# A nanobody on the helices of a pseudomurein-binding protein

The nanobody covers a largely helical surface of a pseudomurein-binding protein from Methanosphaera, where hydrophobic side chains lie among charged and polar ones. All structures and binding changes here are a computer model's predictions, not observations.

Target sequence: MKIKKRIKAKLTKNEYRSIVDKVIQYNQRHGKLPTYITFEDEKIYKNEYMEAIEYANKFILENGRNPEKVVIYEKKHNH

Starting nanobody: QVKLEESGGGLVQAGRSLRLSCAASEHIFLIYLMGWFRQAPGKERESVAVISFSGSSTSYADSVKGRFTISRDNAKKTLYLQMNSLKPEDTAVYYCAAVSPFSGTPVSWGQGTQVTVSS

Predicted structure:
């Protein structure tokens, strides 16, 4: 049986940077990672943006450059 | 900025091992690429090893492949470098660094820990 992931957003390189900047800014102000951040009226929850960051980090290590696109997959949220 | 503090450096004979640790002060540690860099006297600082958030992806300088192992414990916000089969050429100040998840370049550094390998 194959688990299908729903796509919540497809981010350009600049949109991905904006997402990461929001996470960093929140942490600098509050001393913790945000439960979610907002992008184009969507809430992107911590487990969602953390997965995207891991993808991008892996891409950078493998390719020596930022990915041109980063996909946010919808995940279950209990907060 | 992430505050980083290295430890574990010292004087060691060639062929022996050392383990470096780097403690991070903030949860933002969890989203950064983390790495070890080193600077020998009169040389530019160079990348030694870099590791992804999950630990599933690593990158090593050719000069340390097979001898050094980078790892991280995200629950403890700690980065490690296991250095085996040390050579005099490994003598340097070793720095822990947080690497931008966007630019791929270091944005925060620790104070450094000296590693000296005697022949």
């Amino acid at each position: 049986m194959k688990i299908k992931k729903r796509i919540k957003a497809k981010l350009t390189k600049n949109e991905y940077r904006s997402i990461v900047d929001k996470v960093i800014q929140y942490n600098q102000r509050h001393g913790k990672l945000p439960t979610y951040i907002t992008f184009e009226d969507e809430k992107i929850y911590k487990n969602e943006y953390m997965e995207a960051i891991e993808y991008a980090n892996k891409f950078i290590l493998e390719n020596g450059r930022n990915p041109e696109k980063v996909v946010i997959y919808e995940k279950k949220h209990n907060h | 900025q992430v505050k980083l503090e290295e430890s574990g450096g010292g004087l060691v004979q060639a062929g022996r091992s050392l383990r470096l640790s780097c403690a991070a002060s903030e949860h933002i540690f969890l989203i950064y690429l983390m790495g070890w860099f080193r600077q020998a006297p009169g040389k530019e600082r160079e990348s030694v090893a870099v590791i992804s958030f999950s630990g599933s992806s690593t990158s090593y300088a050719d000069s340390v492949k097979g001898r050094f192992t980078i790892s991280r414990d995200n629950a403890k916000k700690t980065l490690y470098l296991q250095m085996n089969s040390l050579k005099p050429e490994d003598t340097a100040v070793y720095y822990c660094a947080a690497v931008s998840p966007f630019s791929g370049t270091p944005v925060s550094w620790g104070q450094g820990t000296q590693v000296t390998v005697s022949s």

Numbering runs sequentially along each chain rather than following an antibody scheme. Every mutation is in the binder, whose binding loops are CDR1, CDR2 and CDR3. Each variant is built on and compared with the running best, initially the starting nanobody.

## CDR2 beside the target's E54

Problem: What do I51V and S52R do in CDR2?

Solution: They are predicted to weaken binding greatly. Originally, the binder's I51 grazes target L61, and its S52 hydrogen-bonds to target E54. Arginine could in principle pair with that glutamate, but the variant has no reliable placement to show it.

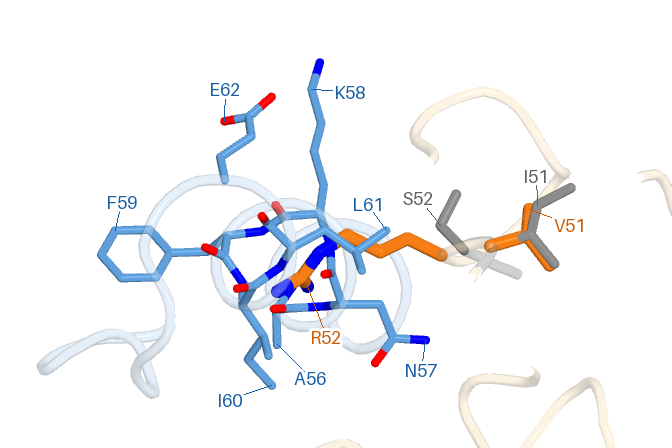
S52R and I51V, overlaid on the earlier pose near target N57, K58 and L61, with old side chains gray, new ones orange and target residues blue. These views use one predicted model apiece and draw its polar contacts as dashes; a bond that most other predictions lack is treated as absent in the text.

Problem: How does S52K fare alone?

Solution: Predicted binding weakens sharply, and the pose becomes uncertain. Lysine complements the charge of target E54, but may be too long to replace a serine that already reaches it.

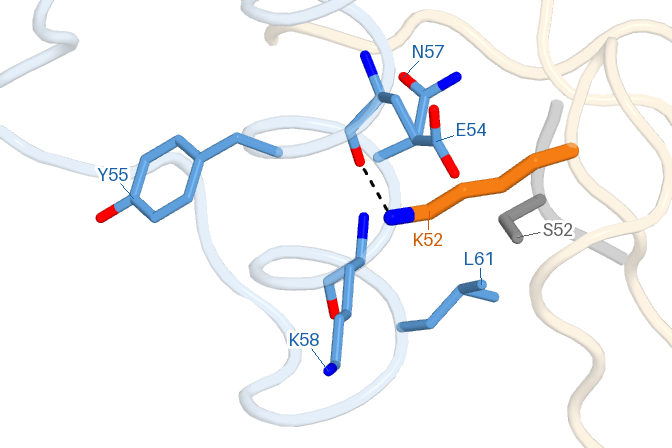
S52K near target E54, N57 and K58.

Problem: What follows from V50A with S52H?

Solution: The pair is predicted to weaken binding. Alanine shortens a side chain that rests on target L61, while histidine enlarges the one beside target E54. With no dependable pose, either could be responsible.

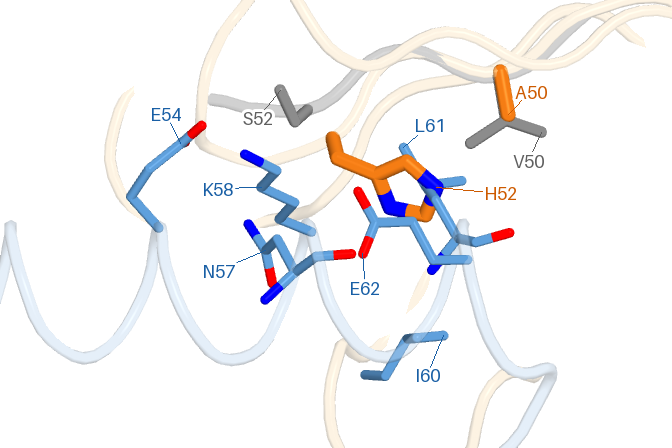
S52H and V50A, overlaid on the earlier pose near target E54, N57 and L61.

## Hydrophobic contacts and their neighbours

Problem: What about I31L and L33F in CDR1, with S54T in CDR2?

Solution: Much weaker binding is predicted. The binder's I31 originally meets target L33, M50 and I53, its L33 meets target N57, I60 and L61, and its S54 hydrogen-bonds to target E54. The mutations keep similar chemistry but change shape, and no credible pose remains to separate their effects.

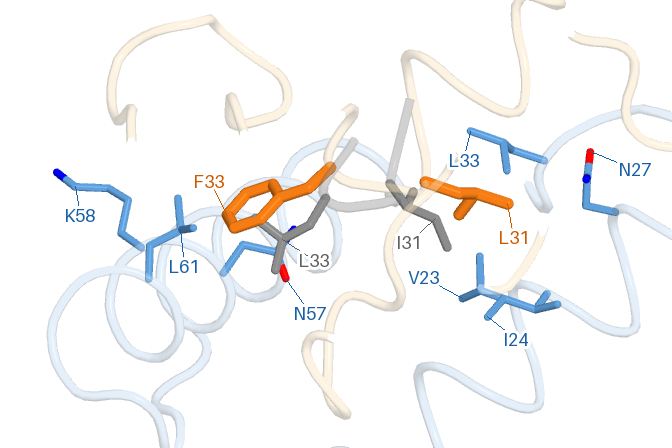
I31L and L33F near target I24, L33, N57 and L61.

Problem: How do I31R in CDR1 and F102W in CDR3 perform?

Solution: They too are predicted to weaken binding greatly, leaving the placement unresolved. Arginine brings charge to a position with hydrophobic partners. Tryptophan enlarges a ring that lies against target K13, R17 and N66. Either might disrupt the fit.

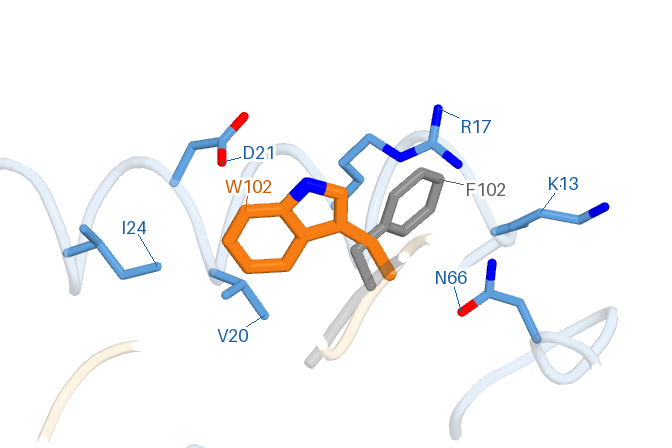
F102W near target K13, R17 and N66.

Problem: What does S52F do in CDR2?

Solution: It is predicted to weaken binding, and gives no trustworthy pose. Phenylalanine cannot make serine's hydrogen bond to target E54. All four replacements here are larger than serine, which suggests limited room.

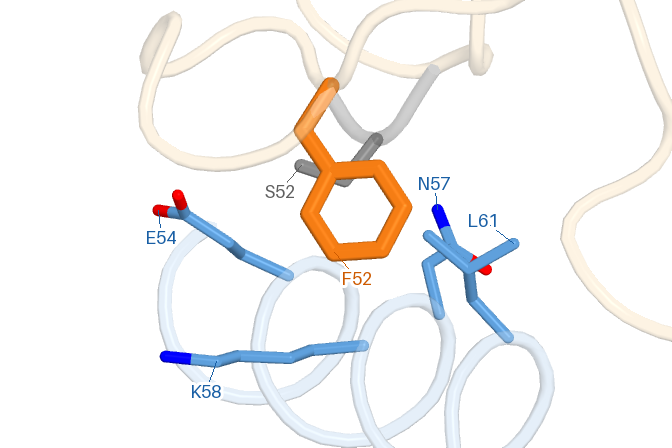
S52F near target E54, N57 and L61.

Problem: What comes of I31L in CDR1 with P101G in CDR3?

Solution: Predicted binding weakens. Leucine shifts the branch of a well-packed isoleucine, while glycine loosens the loop where proline skims target Y16, V20, N57, I60 and N66. The pose is too uncertain to assign a cause.

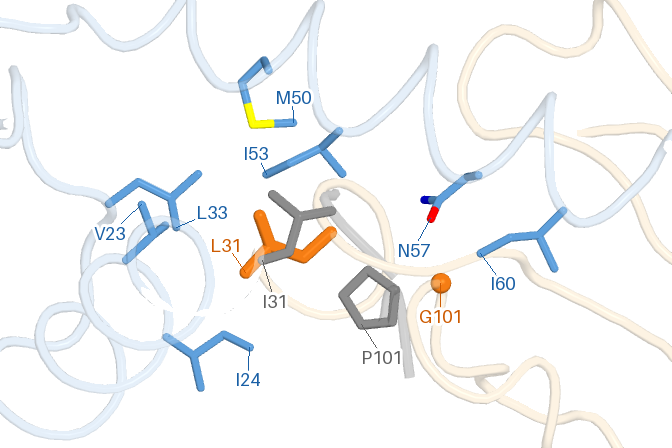
I31L and P101G near target L33, M50, I53 and N57.

Problem: What is the effect of L33M in CDR1?

Solution: It is predicted to strengthen binding greatly and becomes the running best. Methionine keeps leucine's contacts with target N57 and L61, though not I60. Target N57 also gains packing from the binder's S52 and a backbone hydrogen bond with its F53. The flexible, unbranched side chain may let CDR2 settle more snugly.

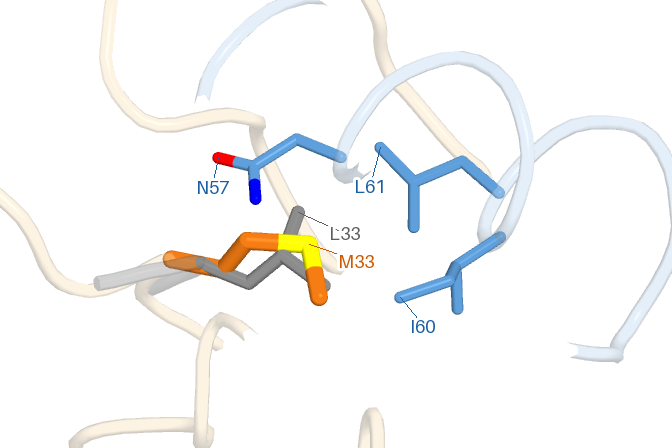
L33M near target N57, I60 and L61.

Problem: How do M33E in CDR1 and S103T in CDR3 compare?

Solution: The model predicts far weaker binding and finds no convincing pose. The binder's S103 only brushes target N66, whereas its M33 lies against target N57 and L61. Burying a charge beside that leucine is the likelier difficulty.

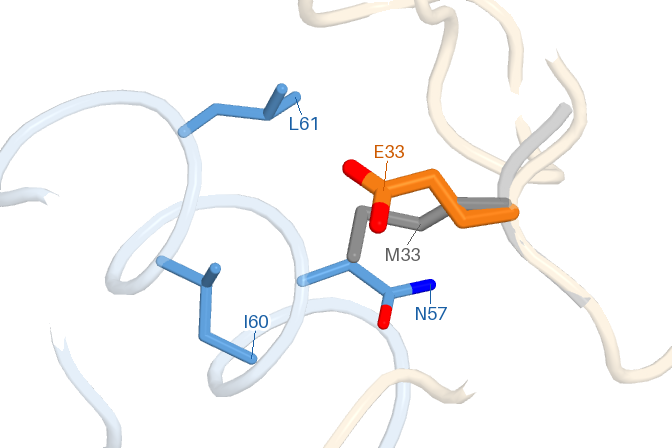
M33E near target N57, I60 and L61.

Problem: And M33E with P101G?

Solution: Predicted binding again weakens greatly, with no settled placement. In the running best, the binder's P101 has a backbone hydrogen bond with target Y16, which a looser loop might disturb. Both glutamate variants suggest that binder position 33 prefers a nonpolar side chain, though neither isolates it.

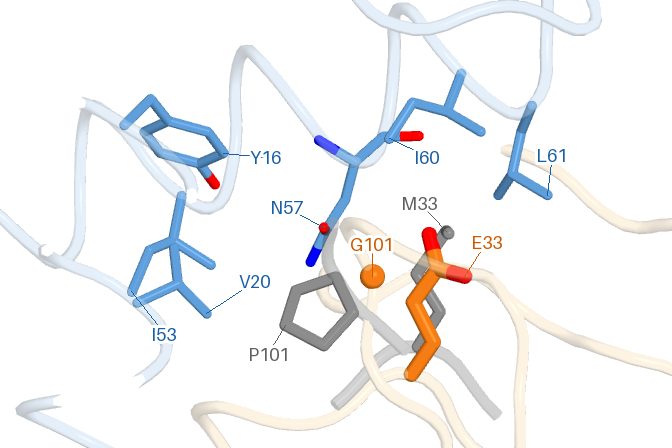
P101G and M33E near target Y16, N57 and L61.

## CDR3 along the target's Y16 to D21, and the adjoining loops

Problem: What do S57T in CDR2, and P101L and F102Y in CDR3, achieve?

Solution: Together they are predicted to weaken binding. Threonine adds target L61 to serine's contact with K58. Leucine meets target V20 but gives up the backbone hydrogen bond with Y16. Tyrosine hydrogen-bonds to target D21 and gains V20, keeping R17 and N66 but leaving K13 and Y16. The new contacts apparently do not repay the lost ones.

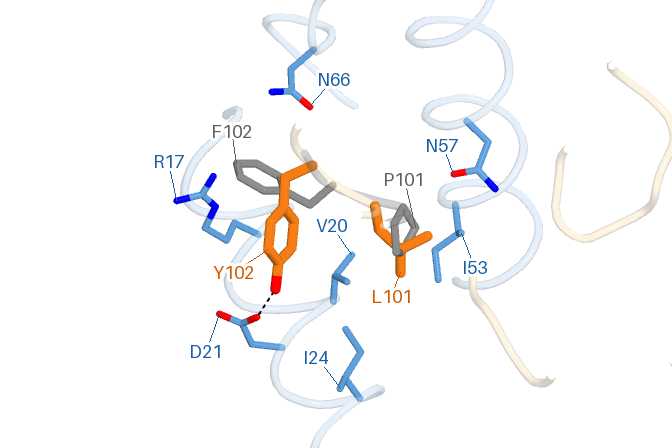
F102Y and P101L near target R17, V20, D21 and N66.

Problem: What happens with Y32G in CDR1?

Solution: Weaker binding is predicted. The tyrosine only grazes target I24, and glycine makes no lasting contact. The binder's P101 also loses its backbone hydrogen bond with target Y16, so the ring may help support CDR3.

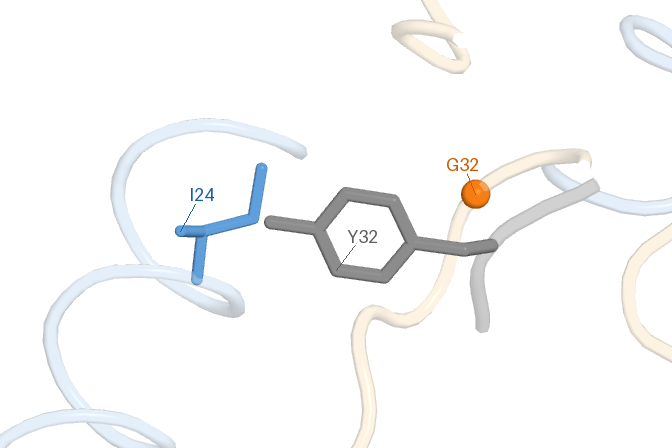
Y32G near target I24.

Problem: How do S57D in CDR2 and P101S in CDR3 fare?

Solution: They are predicted to strengthen binding, and both enter the running best. The new serine keeps the backbone hydrogen bond with target Y16 and adds a hydrogen bond to target N57, linking two helical stretches. Aspartate still meets target K58 but lies near the like-charged E54. The binder's L30 loses packing against target L33, and its S52 loses the bond to E54. The new link may outweigh these costs, but neither mutation is tested alone.

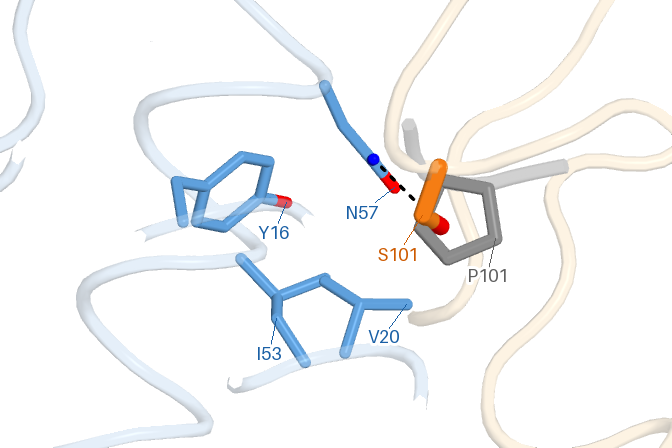
P101S near target Y16, V20 and N57.

Problem: What results from H27D, I51V and G104P, one in each loop?

Solution: Predicted binding weakens substantially. Histidine's contact with target G31 gives way to aspartate's glancing one with target L33. Valine still brushes target L61, while proline loses glycine's faint contact with I60. The binder's I28 and I31 gain packing, but its S52, S59 and S101 lose interactions with target N57, L61 and Y16, respectively. The interface seems to shift toward CDR1 at the other loops' expense.

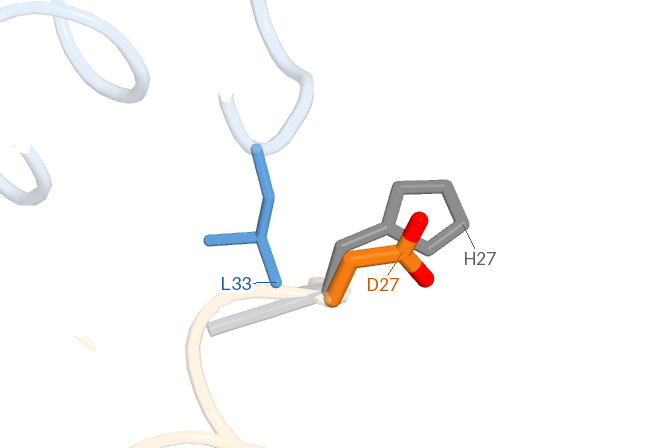
H27D near target L33, with the old binder overlaid on the new pose.

Problem: What about F53Y and T58V in CDR2?

Solution: The pair is predicted to weaken binding greatly. Tyrosine keeps phenylalanine's contacts with target M50, I53, E54 and N57, and adds a hydrogen bond to M50's backbone. Valine, like threonine, just reaches target L61, and the binder's I31 gains contact with M50. These contacts do not explain the loss.

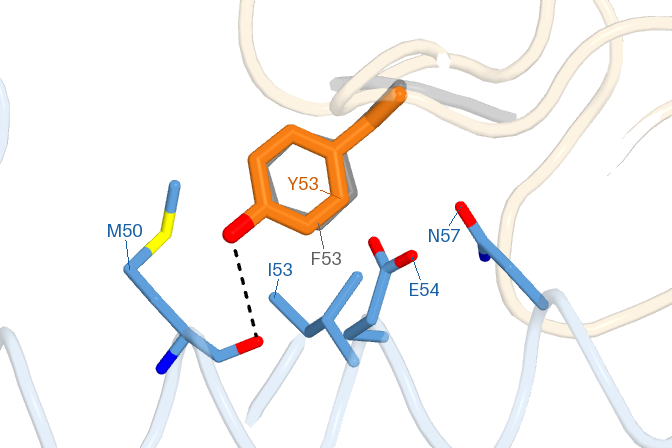
F53Y near target M50, I53, E54 and N57.

Problem: What do S56R in CDR2, and F102H and S103Y in CDR3, change?

Solution: Stronger binding is predicted, and all three join the running best. Arginine replaces serine's hydrogen bond to target E54 with packing and a salt bridge. Histidine leaves target K13 but keeps Y16 and R17, gains V20, and hydrogen-bonds to D21. The backbone bond from this position moves from target N66 to R17. Tyrosine, replacing a scarcely engaged serine, lies against R17 and takes up a backbone bond with N66. The trio plausibly suits these charged surfaces, but the credit cannot be divided.

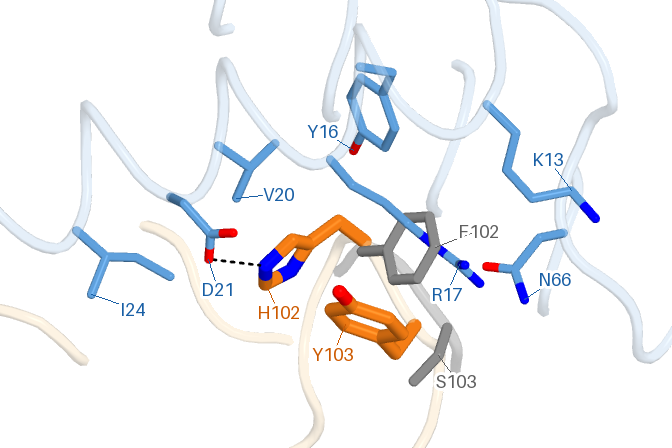
F102H and S103Y near target Y16, R17, D21 and N66.

## The edges and the stretch around the target's E54

Problem: How do D57F in CDR2 and Y103Q in CDR3 perform?

Solution: They are predicted to weaken binding. Phenylalanine removes the like-charge pairing and rests against target E54 and K58. Glutamine, however, only skims target R17 and N66, losing tyrosine's packing and backbone bond. That loss may dominate, although the aspartate could also be useful near the positive K58.

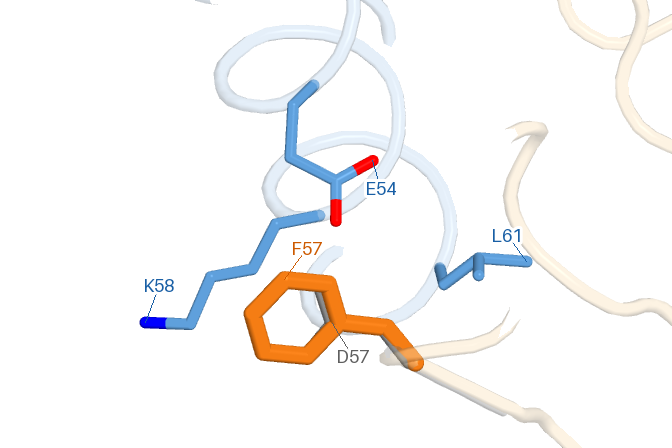
D57F near target E54, K58 and L61.

Problem: What follows from L30V in CDR1 and S59D in CDR2?

Solution: Predicted binding is essentially unchanged, so the running best stays. Valine sits more firmly against target L33 than leucine does, and aspartate keeps serine's contact with target L61. Both positions appear tolerant, unless the effects cancel.

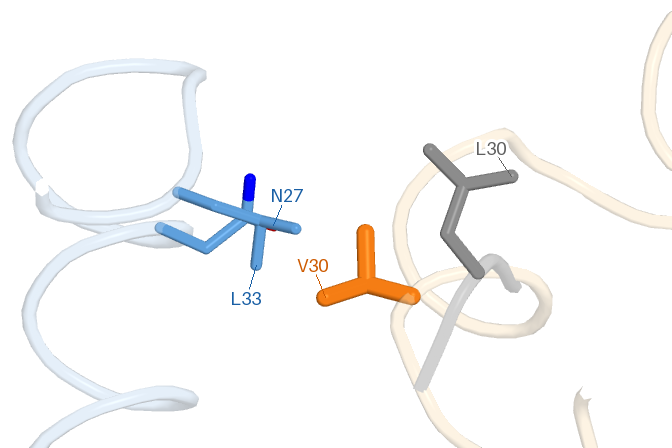
L30V near target N27 and L33.

Problem: What do F53Y, S54D and R56F do together in CDR2?

Solution: They are predicted to weaken binding severely, and no reliable pose emerges. Tyrosine adds a hydroxyl near target M50 and I53. Aspartate puts a negative charge where serine hydrogen-bonds to target E54, and phenylalanine cannot keep arginine's salt bridge. Repulsion from that glutamate is a plausible contributor.

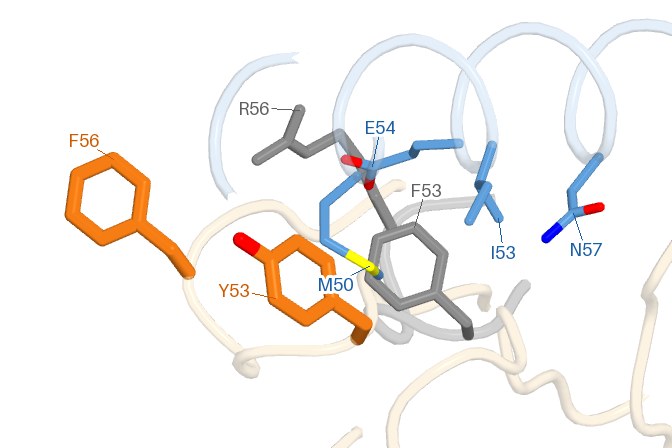
F53Y and R56F near target M50, I53 and E54.

## What the target wants

The best design overall carries L33M, S56R, S57D, P101S, F102H and S103Y. It is predicted to bind far more strongly than the start, with a confidently modelled interface.

Final nanobody: QVKLEESGGGLVQAGRSLRLSCAASEHIFLIYMMGWFRQAPGKERESVAVISFSGRDTSYADSVKGRFTISRDNAKKTLYLQMNSLKPEDTAVYYCAAVSSHYGTPVSWGQGTQVTVSS

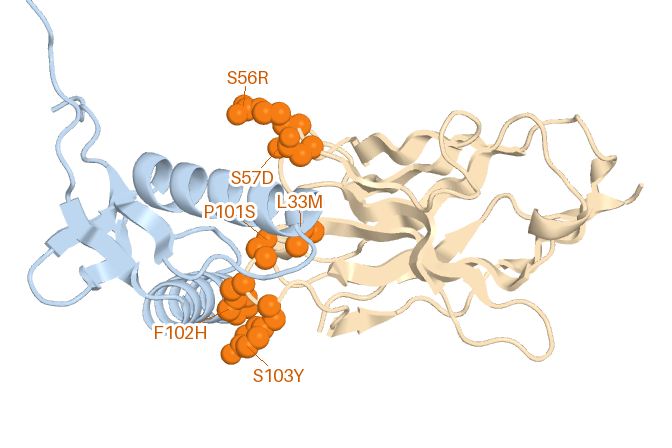
The final complex, with the target pale blue, the binder pale orange and side chains that differ from the start as orange spheres.

The predictions favor hydrophobic side chains at three binder positions: isoleucine at 31 against target V23, I24 and L33; methionine at 33 against N57, I60 and L61; and phenylalanine at 53 against M50, I53 and E54. Only the methionine's benefit is isolated.

Around target E54 and N57, they favor small serines at binder positions 52 and 54, with arginine reaching in from 56. In CDR3, they favor serine at 101 linking target Y16 and N57, a polar ring at 102 reaching D21, and an aromatic at 103 against R17.

They argue against bulk at binder position 52 and against stripping the ring from 32. More tentatively, since these mutations come in combinations, they disfavor charge at 31 or 33, tyrosine at 53, aspartate at 54, glycine at 101 and proline at 104.